A lone arginine supplied the only positively charged side chain at our site on FliT, a flagellar protein from Aeromonas. The rest was an almost entirely helical surface of leucines, small residues, glutamines and a few acids, and the binder facing it was an antibody Fv.

Here is the target sequence: MATLALASLQQALTENYEQIESLLASKSYDIALVSMDYRQSLIERLLLLVENDPTLKQDAILLATVLSRQEESMKKVASDHHQVIFKKLSSIGLASKAKQIYSVNSKEF

And here is the starting antibody: VH: EVQLVESGGGLVQPGGSLRLSCAASGFTIGNYMMHWVRQAPGKGLEWVASISALIGSTYYADSVKGRFTISADTSKNTAYLQMNSLRAEDTAVYYCARLFSFAFAYWGQGTLVTVSS VL: DIQMTQSPSSLSASVGDRVTITCRASQRLDDDTFLAWYQQKPGKAPKLLIYSASILASGVPSRFSGSRSGTDFTLTISSLQPEDFATYYCQQSSFDSLWTFGQGTKVEIK

In silico complex, binder last:
């Protein structure tokens, strides 16, 4: 069922967030960048899932709110000393992807 | 530290009902899927039910559909399994579990449900 | 539905032996399919050994390893220890599939 895929993505993104936060706190920045690449692939899967099944749009918005909060928290842990990490977090953030979730195959409410 | 503690198991007659609880600590259940996995005596592991409180979705094994209901109370950080119309084949140790990387990395100690007349 | 079939159903081996357990999927699995291995001792909850077919879980001894070839998944214990007496289960899932366990393999040390 399509909601299972969304719930699985929610779970994977939560795990990824906690791993990135732990890696940033321990200053394991090279490994954190690899985990951020994985996060980007999960977000791209989320976008494709909603594109293929627009009935998930409301549930995806709920998830997007959670993801936005996570991304703000990760940026807060990142320091100015690590501009590459800050820029990576900003580029994969759901705010930069929000147009794709809400507007692909445009179904305005 | 992630911990899961099951409770509510016991002896019940066929056709009866029982409610299991899984108290979680070390994480917020609203951010994760929660799962029940059971094991009949001398048998293997069987996934039973799952819930995502965030998405508001539930999933059931065919063997329990229509008889079992999984739920969560995020304010108590607790998941539940309401088991109705119990049958002898539902006799098992019931584990609460949580995923990591699509695998059940966290398990409770289990609670025994015995369905016998 | 994907069925996971383990072989053998049981085995006996000596301390120091190399032990191999196989789990086979009933059909071809996508690259996004995840396979886990668990160890379970009598009276205890299962313990995750390996996830994503080949990645060791935290705290698991390096004598355990996992691999995949097509629909065949293998758990290997390179040098069996007395504490490895247990039943082993495989389990598959994906982003959009339910969780399916193998029937289990009992390992007895002799």

Nothing you will hear was measured in a lab: the structures were predicted, and every effect was judged from how the computed interface ranked. Numbering runs sequentially along each chain. Antibody residues carry VH or VL, and all others belong to the target. Each variant was compared with its parent, the best design up to that point.

At the start, VH loops lay along the target's first helix, with hydrogen bonds to Gln10, Gln11, Thr14, Glu15 and Glu18. VL Phe95 rested against Ser8, Leu9, Leu42 and that arginine, Arg45, which also formed a salt bridge with VL Asp32.

We begin with VH S57Y, which ranked higher than the starting design. The serine, in CDR-H2, had only grazed Thr3 and Ala7. Tyrosine packed against Thr3, Leu6 and Asp59 and hydrogen-bonded to Asp59, so its ring and hydroxyl probably suited this partly greasy, partly acidic patch. This variant became the parent.

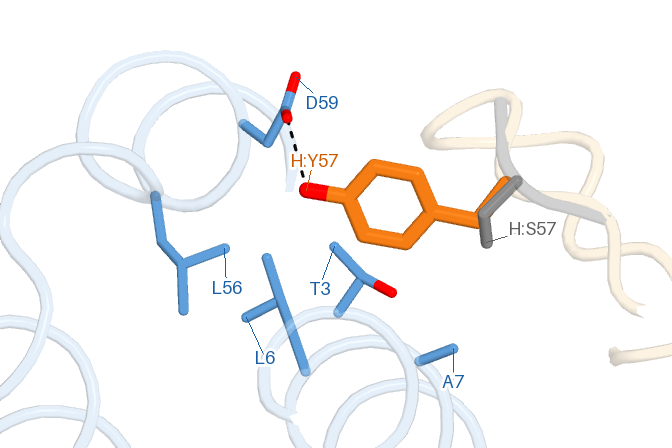
VH S57Y near Thr3, Leu6 and Asp59, with the old side chain in gray, the new one in orange and target residues in blue. Only one of the repeated predictions is pictured each time, with dashes for its possible hydrogen bonds; the text follows the consensus of the predictions, so the two can differ.

VL S97H, in CDR-L3, left the ranking about where it was. Histidine, like serine, merely brushed Leu4, so the larger side chain found nothing new to hold. The parent stayed.

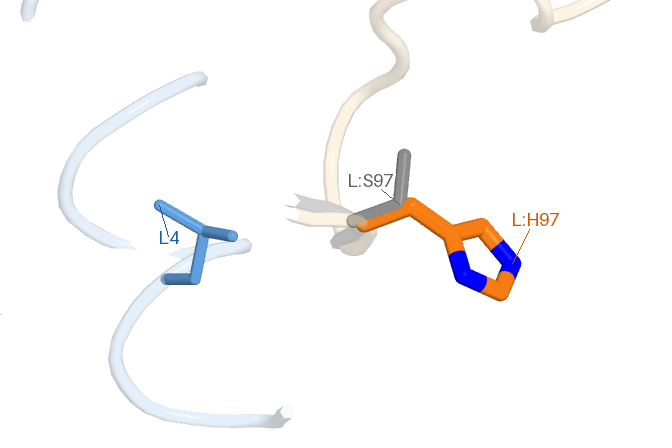
VL S97H beside Leu4.

Pairing VH S52N with VL S97W was expected to hurt. In CDR-H2, asparagine kept the serine's hydrogen bond to Gln10 and added packing on Ala7, while the tryptophan hardly reached Leu4. However, VH Leu54 lost Leu63, VH Ile55 lost Ala7, and VH Leu99 lost its backbone bond to Gln11. The asparagine may have nudged its neighbours, though neither substitution was tested alone.

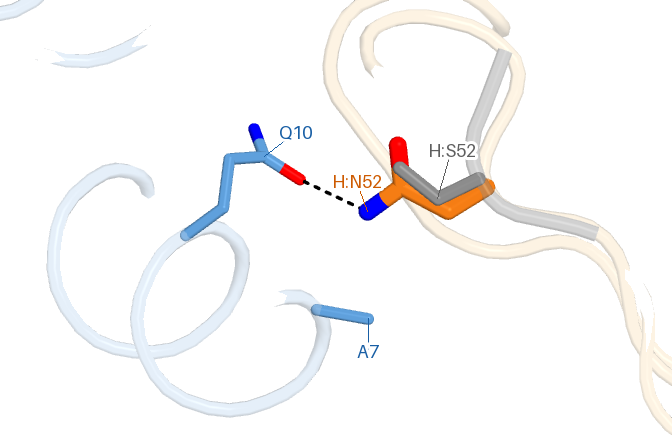
VH S52N with Ala7 and Gln10.

Then came VH Y32L/M33L in CDR-H1, and it ranked higher. Leucine at VH 32 gave up the tyrosine's packing on Gln11 and Thr14 and its hydrogen bond to Glu18. At VH 33, leucine kept the Ala7 contact and the backbone bond to Gln11, and now packed on Gln11 too. Meanwhile VH Arg98 formed a salt bridge with Glu18. Perhaps removing the tyrosine let the acid take a charged partner, but the credit belongs to the pair, and both were carried forward.

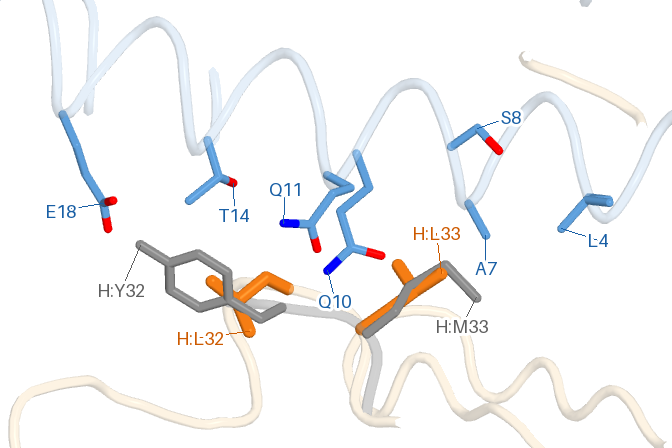
VH Y32L/M33L with Ala7, Gln11, Thr14 and Glu18.

The variant combining VH I55F with VL S93G/F95W was expected to help. At VH 55, phenylalanine kept Leu6, Ala7 and Asp59, and traded Leu62 for Gln10 and Leu63. Tryptophan at VL 95 retained the old packing and extended it to Ala12, although a backbone bond to Ala5 disappeared. VL 93 had no steady target contact either way. Larger aromatic faces plausibly covered these two patches more fully, and all three substitutions entered the new parent.

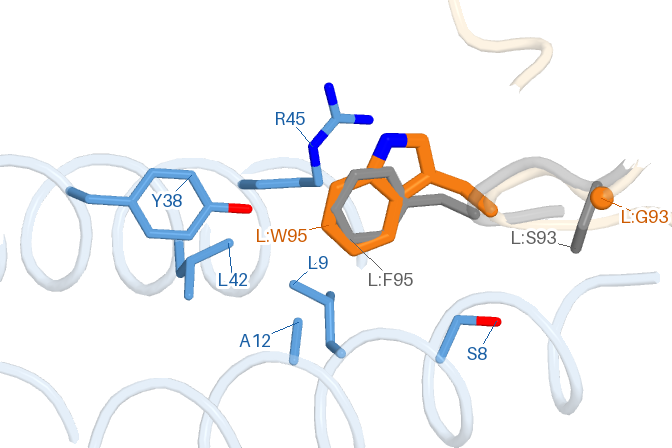
VL S93G/F95W with Ser8, Leu9, Ala12, Leu42 and Arg45.

With VL W95F/L98P, the design ranked lower. Phenylalanine recovered the backbone bond to Ala5 but no longer reached Ala12. Proline abandoned the leucine's packing on Met1 and only skimmed Leu4. Both shed nonpolar contact, so either could have been responsible.

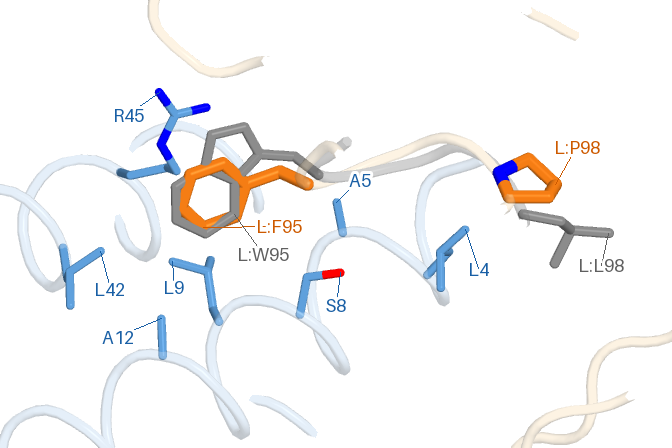
VL W95F/L98P with Leu4, Ala5, Ala12 and Arg45.

VH S52R/L99S ranked far lower. Arginine lay against Ala7 and Gln10 without the serine's hydrogen bond, and Gln10 also lost its contacts with VH Gly30 and VH Leu54. In CDR-H3, serine at VH 99 kept the backbone bond to Gln11 but not the packing. The likely cost was a loosened hold on both glutamines.

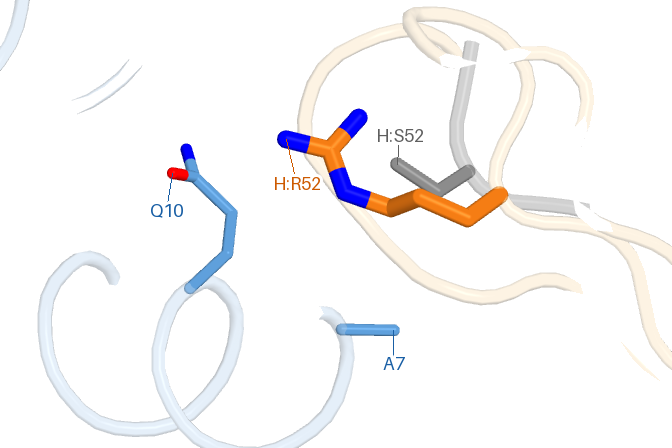
VH S52R against Ala7 and Gln10.

VH L32P/S52R was also expected to hurt badly. The prediction could not place this antibody with confidence, so there were no reliable new contacts to read. Proline restricts a backbone, and arginine is far bulkier than the serine that had bonded to Gln10, but these remained only possible explanations.

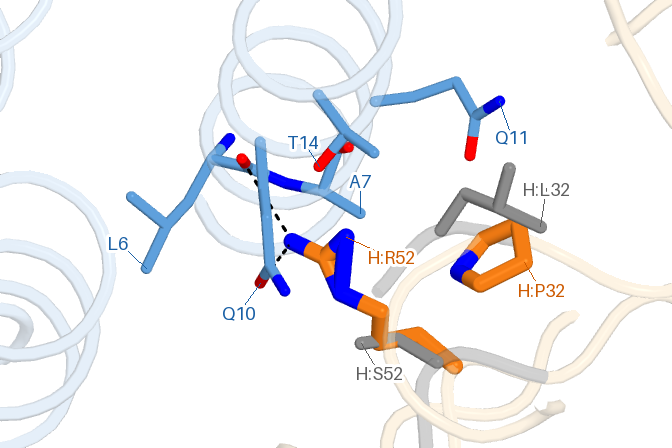
VH L32P/S52R with Ala7, Gln10, Gln11 and Thr14.

VL S97A made no appreciable difference. Alanine stayed at the fringe of Leu4, as serine and histidine had, suggesting that this position contributed little. The parent kept its serine.

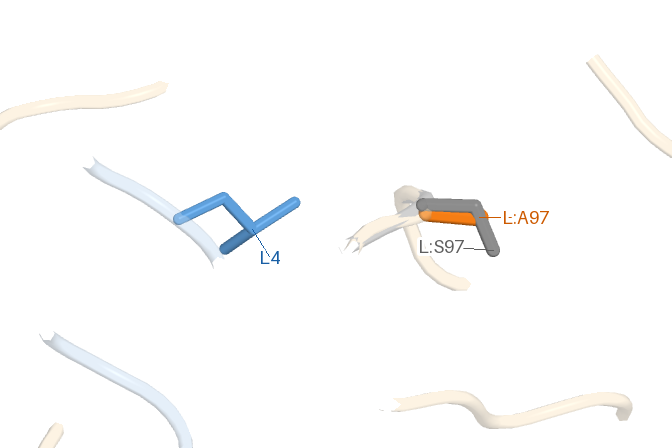
VL S97A next to Leu4.

A lower ranking followed VH N31V/L32P/S101G. Valine and proline both packed on Thr14, but the backbone bond from VH 31 to Thr14 vanished, as did the one from VH Gly30 to Gln10. Glycine at VH 101 preserved the backbone bond to Glu15. The added packing apparently failed to compensate for disturbing the polar contacts of CDR-H1.

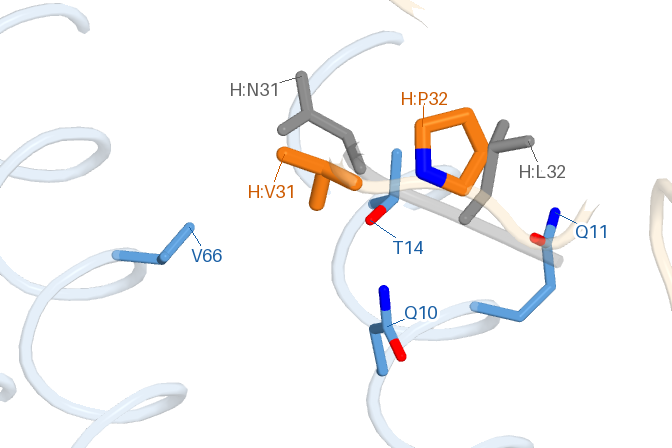
VH N31V/L32P with Gln10, Gln11 and Thr14.

Next, VH L32H/Y57T ranked below the parent. Histidine did more than the leucine had, hydrogen-bonding to Gln11 and Glu18 and packing on Gln11 and Thr14. Threonine, though, held only Thr3, giving up Leu6 and Asp59, and nearby VH Tyr59 lost hydrogen bonds to Thr3 and the Leu4 backbone. Those losses may have outweighed anything the histidine offered.

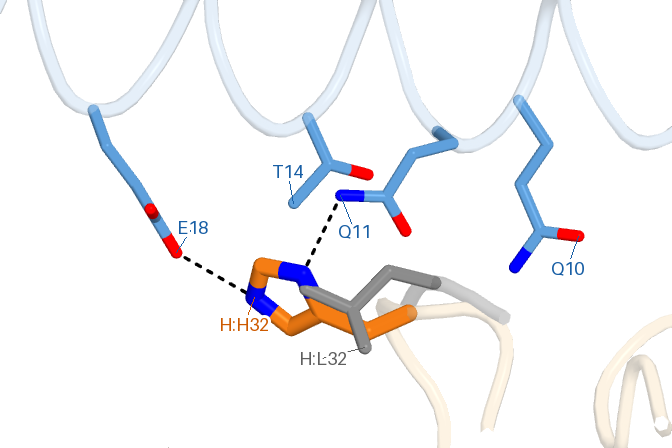
VH L32H with Gln11, Thr14 and Glu18.

VH L33N/Y57N was expected to hurt. At VH 33, asparagine exchanged packing on Ala7 for a hydrogen bond to its backbone. At VH 57, it scarcely met Thr3 and left Leu6 and Asp59 behind, while VL Trp99 came away from Leu4. Small polar side chains seemed poor replacements for packing here.

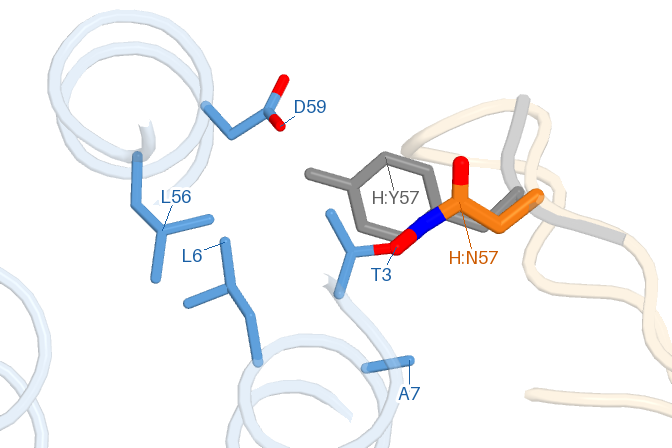
VH Y57N near Thr3, Leu6 and Asp59.

The ranking dropped sharply with VH L32E/Y59Q/L99I. Glutamate packed on Thr14 but sat close to Glu18, where like charges would repel. The tyrosine at VH 59 had packed on Met1, Thr3 and Leu4 and hydrogen-bonded to the latter two, whereas glutamine kept only the Leu4 packing. Isoleucine at VH 99 preserved the Gln11 contacts, which made the other two substitutions the likelier causes.

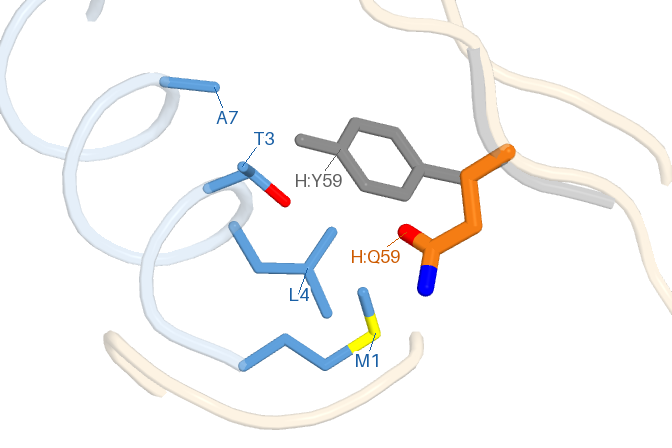
VH Y59Q with Met1, Thr3 and Leu4.

VH L33Y/S52D ranked lower. Tyrosine kept Ala7 and reached Leu4, but VH Phe55 lost Ala7 and VL Trp99 lost Leu4, as though the ring had taken over contacts its neighbours already made. Aspartate packed on Ala7 and dropped the serine's hydrogen bond to Gln10, which may have added to the cost.

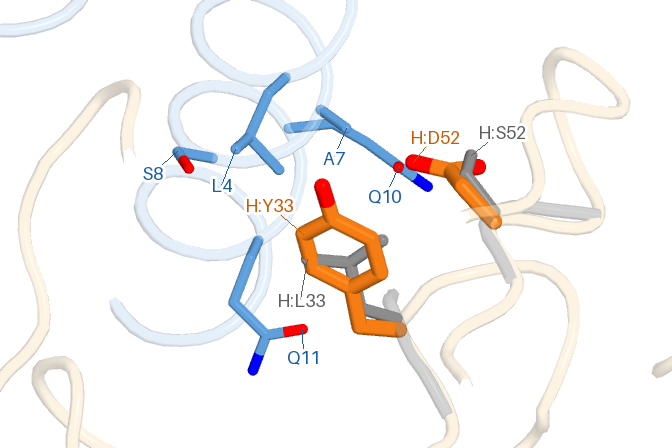
VH L33Y/S52D with Leu4, Ala7 and Gln10.

Together, VH L32Y/Y57N and VL L98I were expected to hurt a great deal. The restored tyrosine at VH 32 regained its packing and its bond to Glu18, and the salt bridge from VH Arg98 disappeared, consistent with the two competing for that acid. Asparagine again surrendered the packing and hydrogen bond at VH 57, and isoleucine made only glancing contact with Met1 and Leu4. Losses at both ends of the helix probably added up.

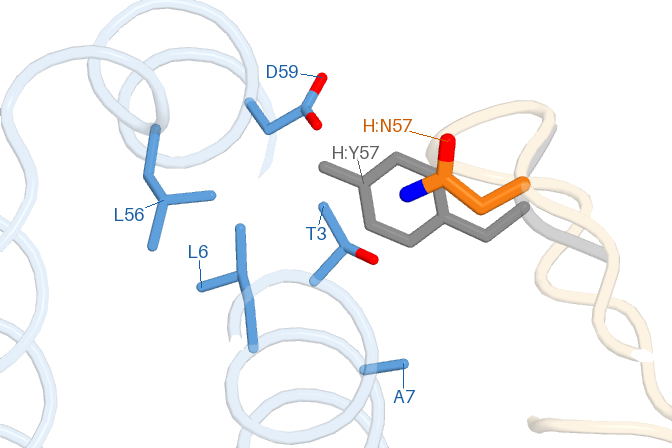
VH Y57N with Thr3, Leu6, Ala7 and Asp59.

VH F55L/Y57H/Y59Q, all in CDR-H2, ranked lower than the parent. Leucine let go of Gln10 and Leu63. Histidine kept the hydrogen bond to Asp59 and added one to the Thr3 backbone, but missed Leu6, while glutamine was left barely in reach of Thr3 and Leu4. Keeping the bond to Asp59 was evidently not enough when so much else went.

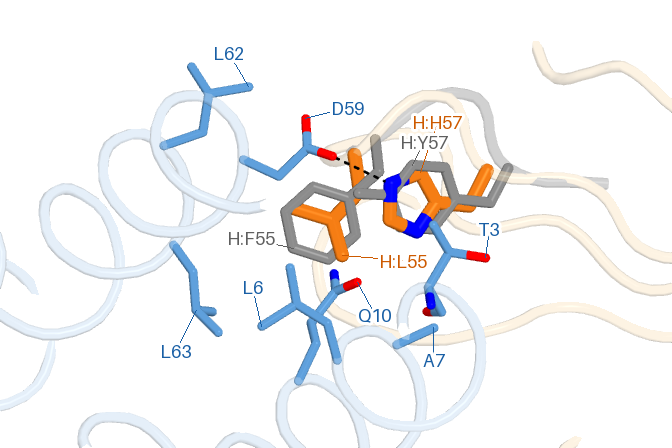
VH F55L/Y57H with Thr3, Leu6, Gln10, Asp59 and Leu63.

So the best design overall carried VH Y32L/M33L/I55F/S57Y and VL S93G/F95W. It ranked far higher than the start, and its interface was predicted with confidence.

Here is its sequence: VH: EVQLVESGGGLVQPGGSLRLSCAASGFTIGNLLMHWVRQAPGKGLEWVASISALFGYTYYADSVKGRFTISADTSKNTAYLQMNSLRAEDTAVYYCARLFSFAFAYWGQGTLVTVSS VL: DIQMTQSPSSLSASVGDRVTITCRASQRLDDDTFLAWYQQKPGKAPKLLIYSASILASGVPSRFSGSRSGTDFTLTISSLQPEDFATYYCQQGSWDSLWTFGQGTKVEIK

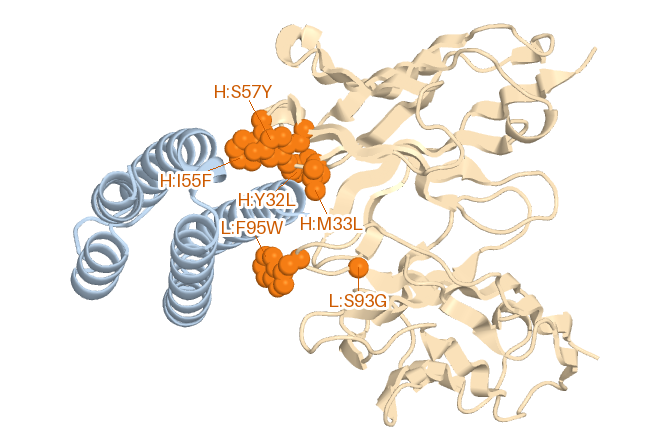
The whole final complex, with the target in pale blue, the antibody in pale orange and side chains that differ from the start as orange spheres.

What, then, does this target want? The predictions favored broad aromatic coverage around the beginning of its first helix. The clearest case, because it was tested alone, was tyrosine at VH 57, packing on Thr3 and Leu6 and bonding to Asp59. Combined substitutions pointed to phenylalanine at VH 55 over Leu6 and Leu63, tyrosine at VH 59 on Met1, Thr3 and Leu4, and tryptophan at VL 95 across Leu9, Ala12, Leu42 and Arg45. Leucines at VH 33 and VL 98 covered Ala7 and Met1.

Along the polar stretch, the favored design kept a small serine at VH 52 for Gln10, backbone bonds from CDR-H1 and CDR-H3, and opposite charges: VH Arg98 for Glu18 and VL Asp32 for Arg45. Leucine at VH 32 left Glu18 available, while VL 97 appeared to matter little.

What to avoid is less certain, since those substitutions came in groups. The predictions disfavored variants that enlarged VH 52, especially to arginine, put proline or an acid at VH 32, or shrank the aromatic side chains that covered the helix.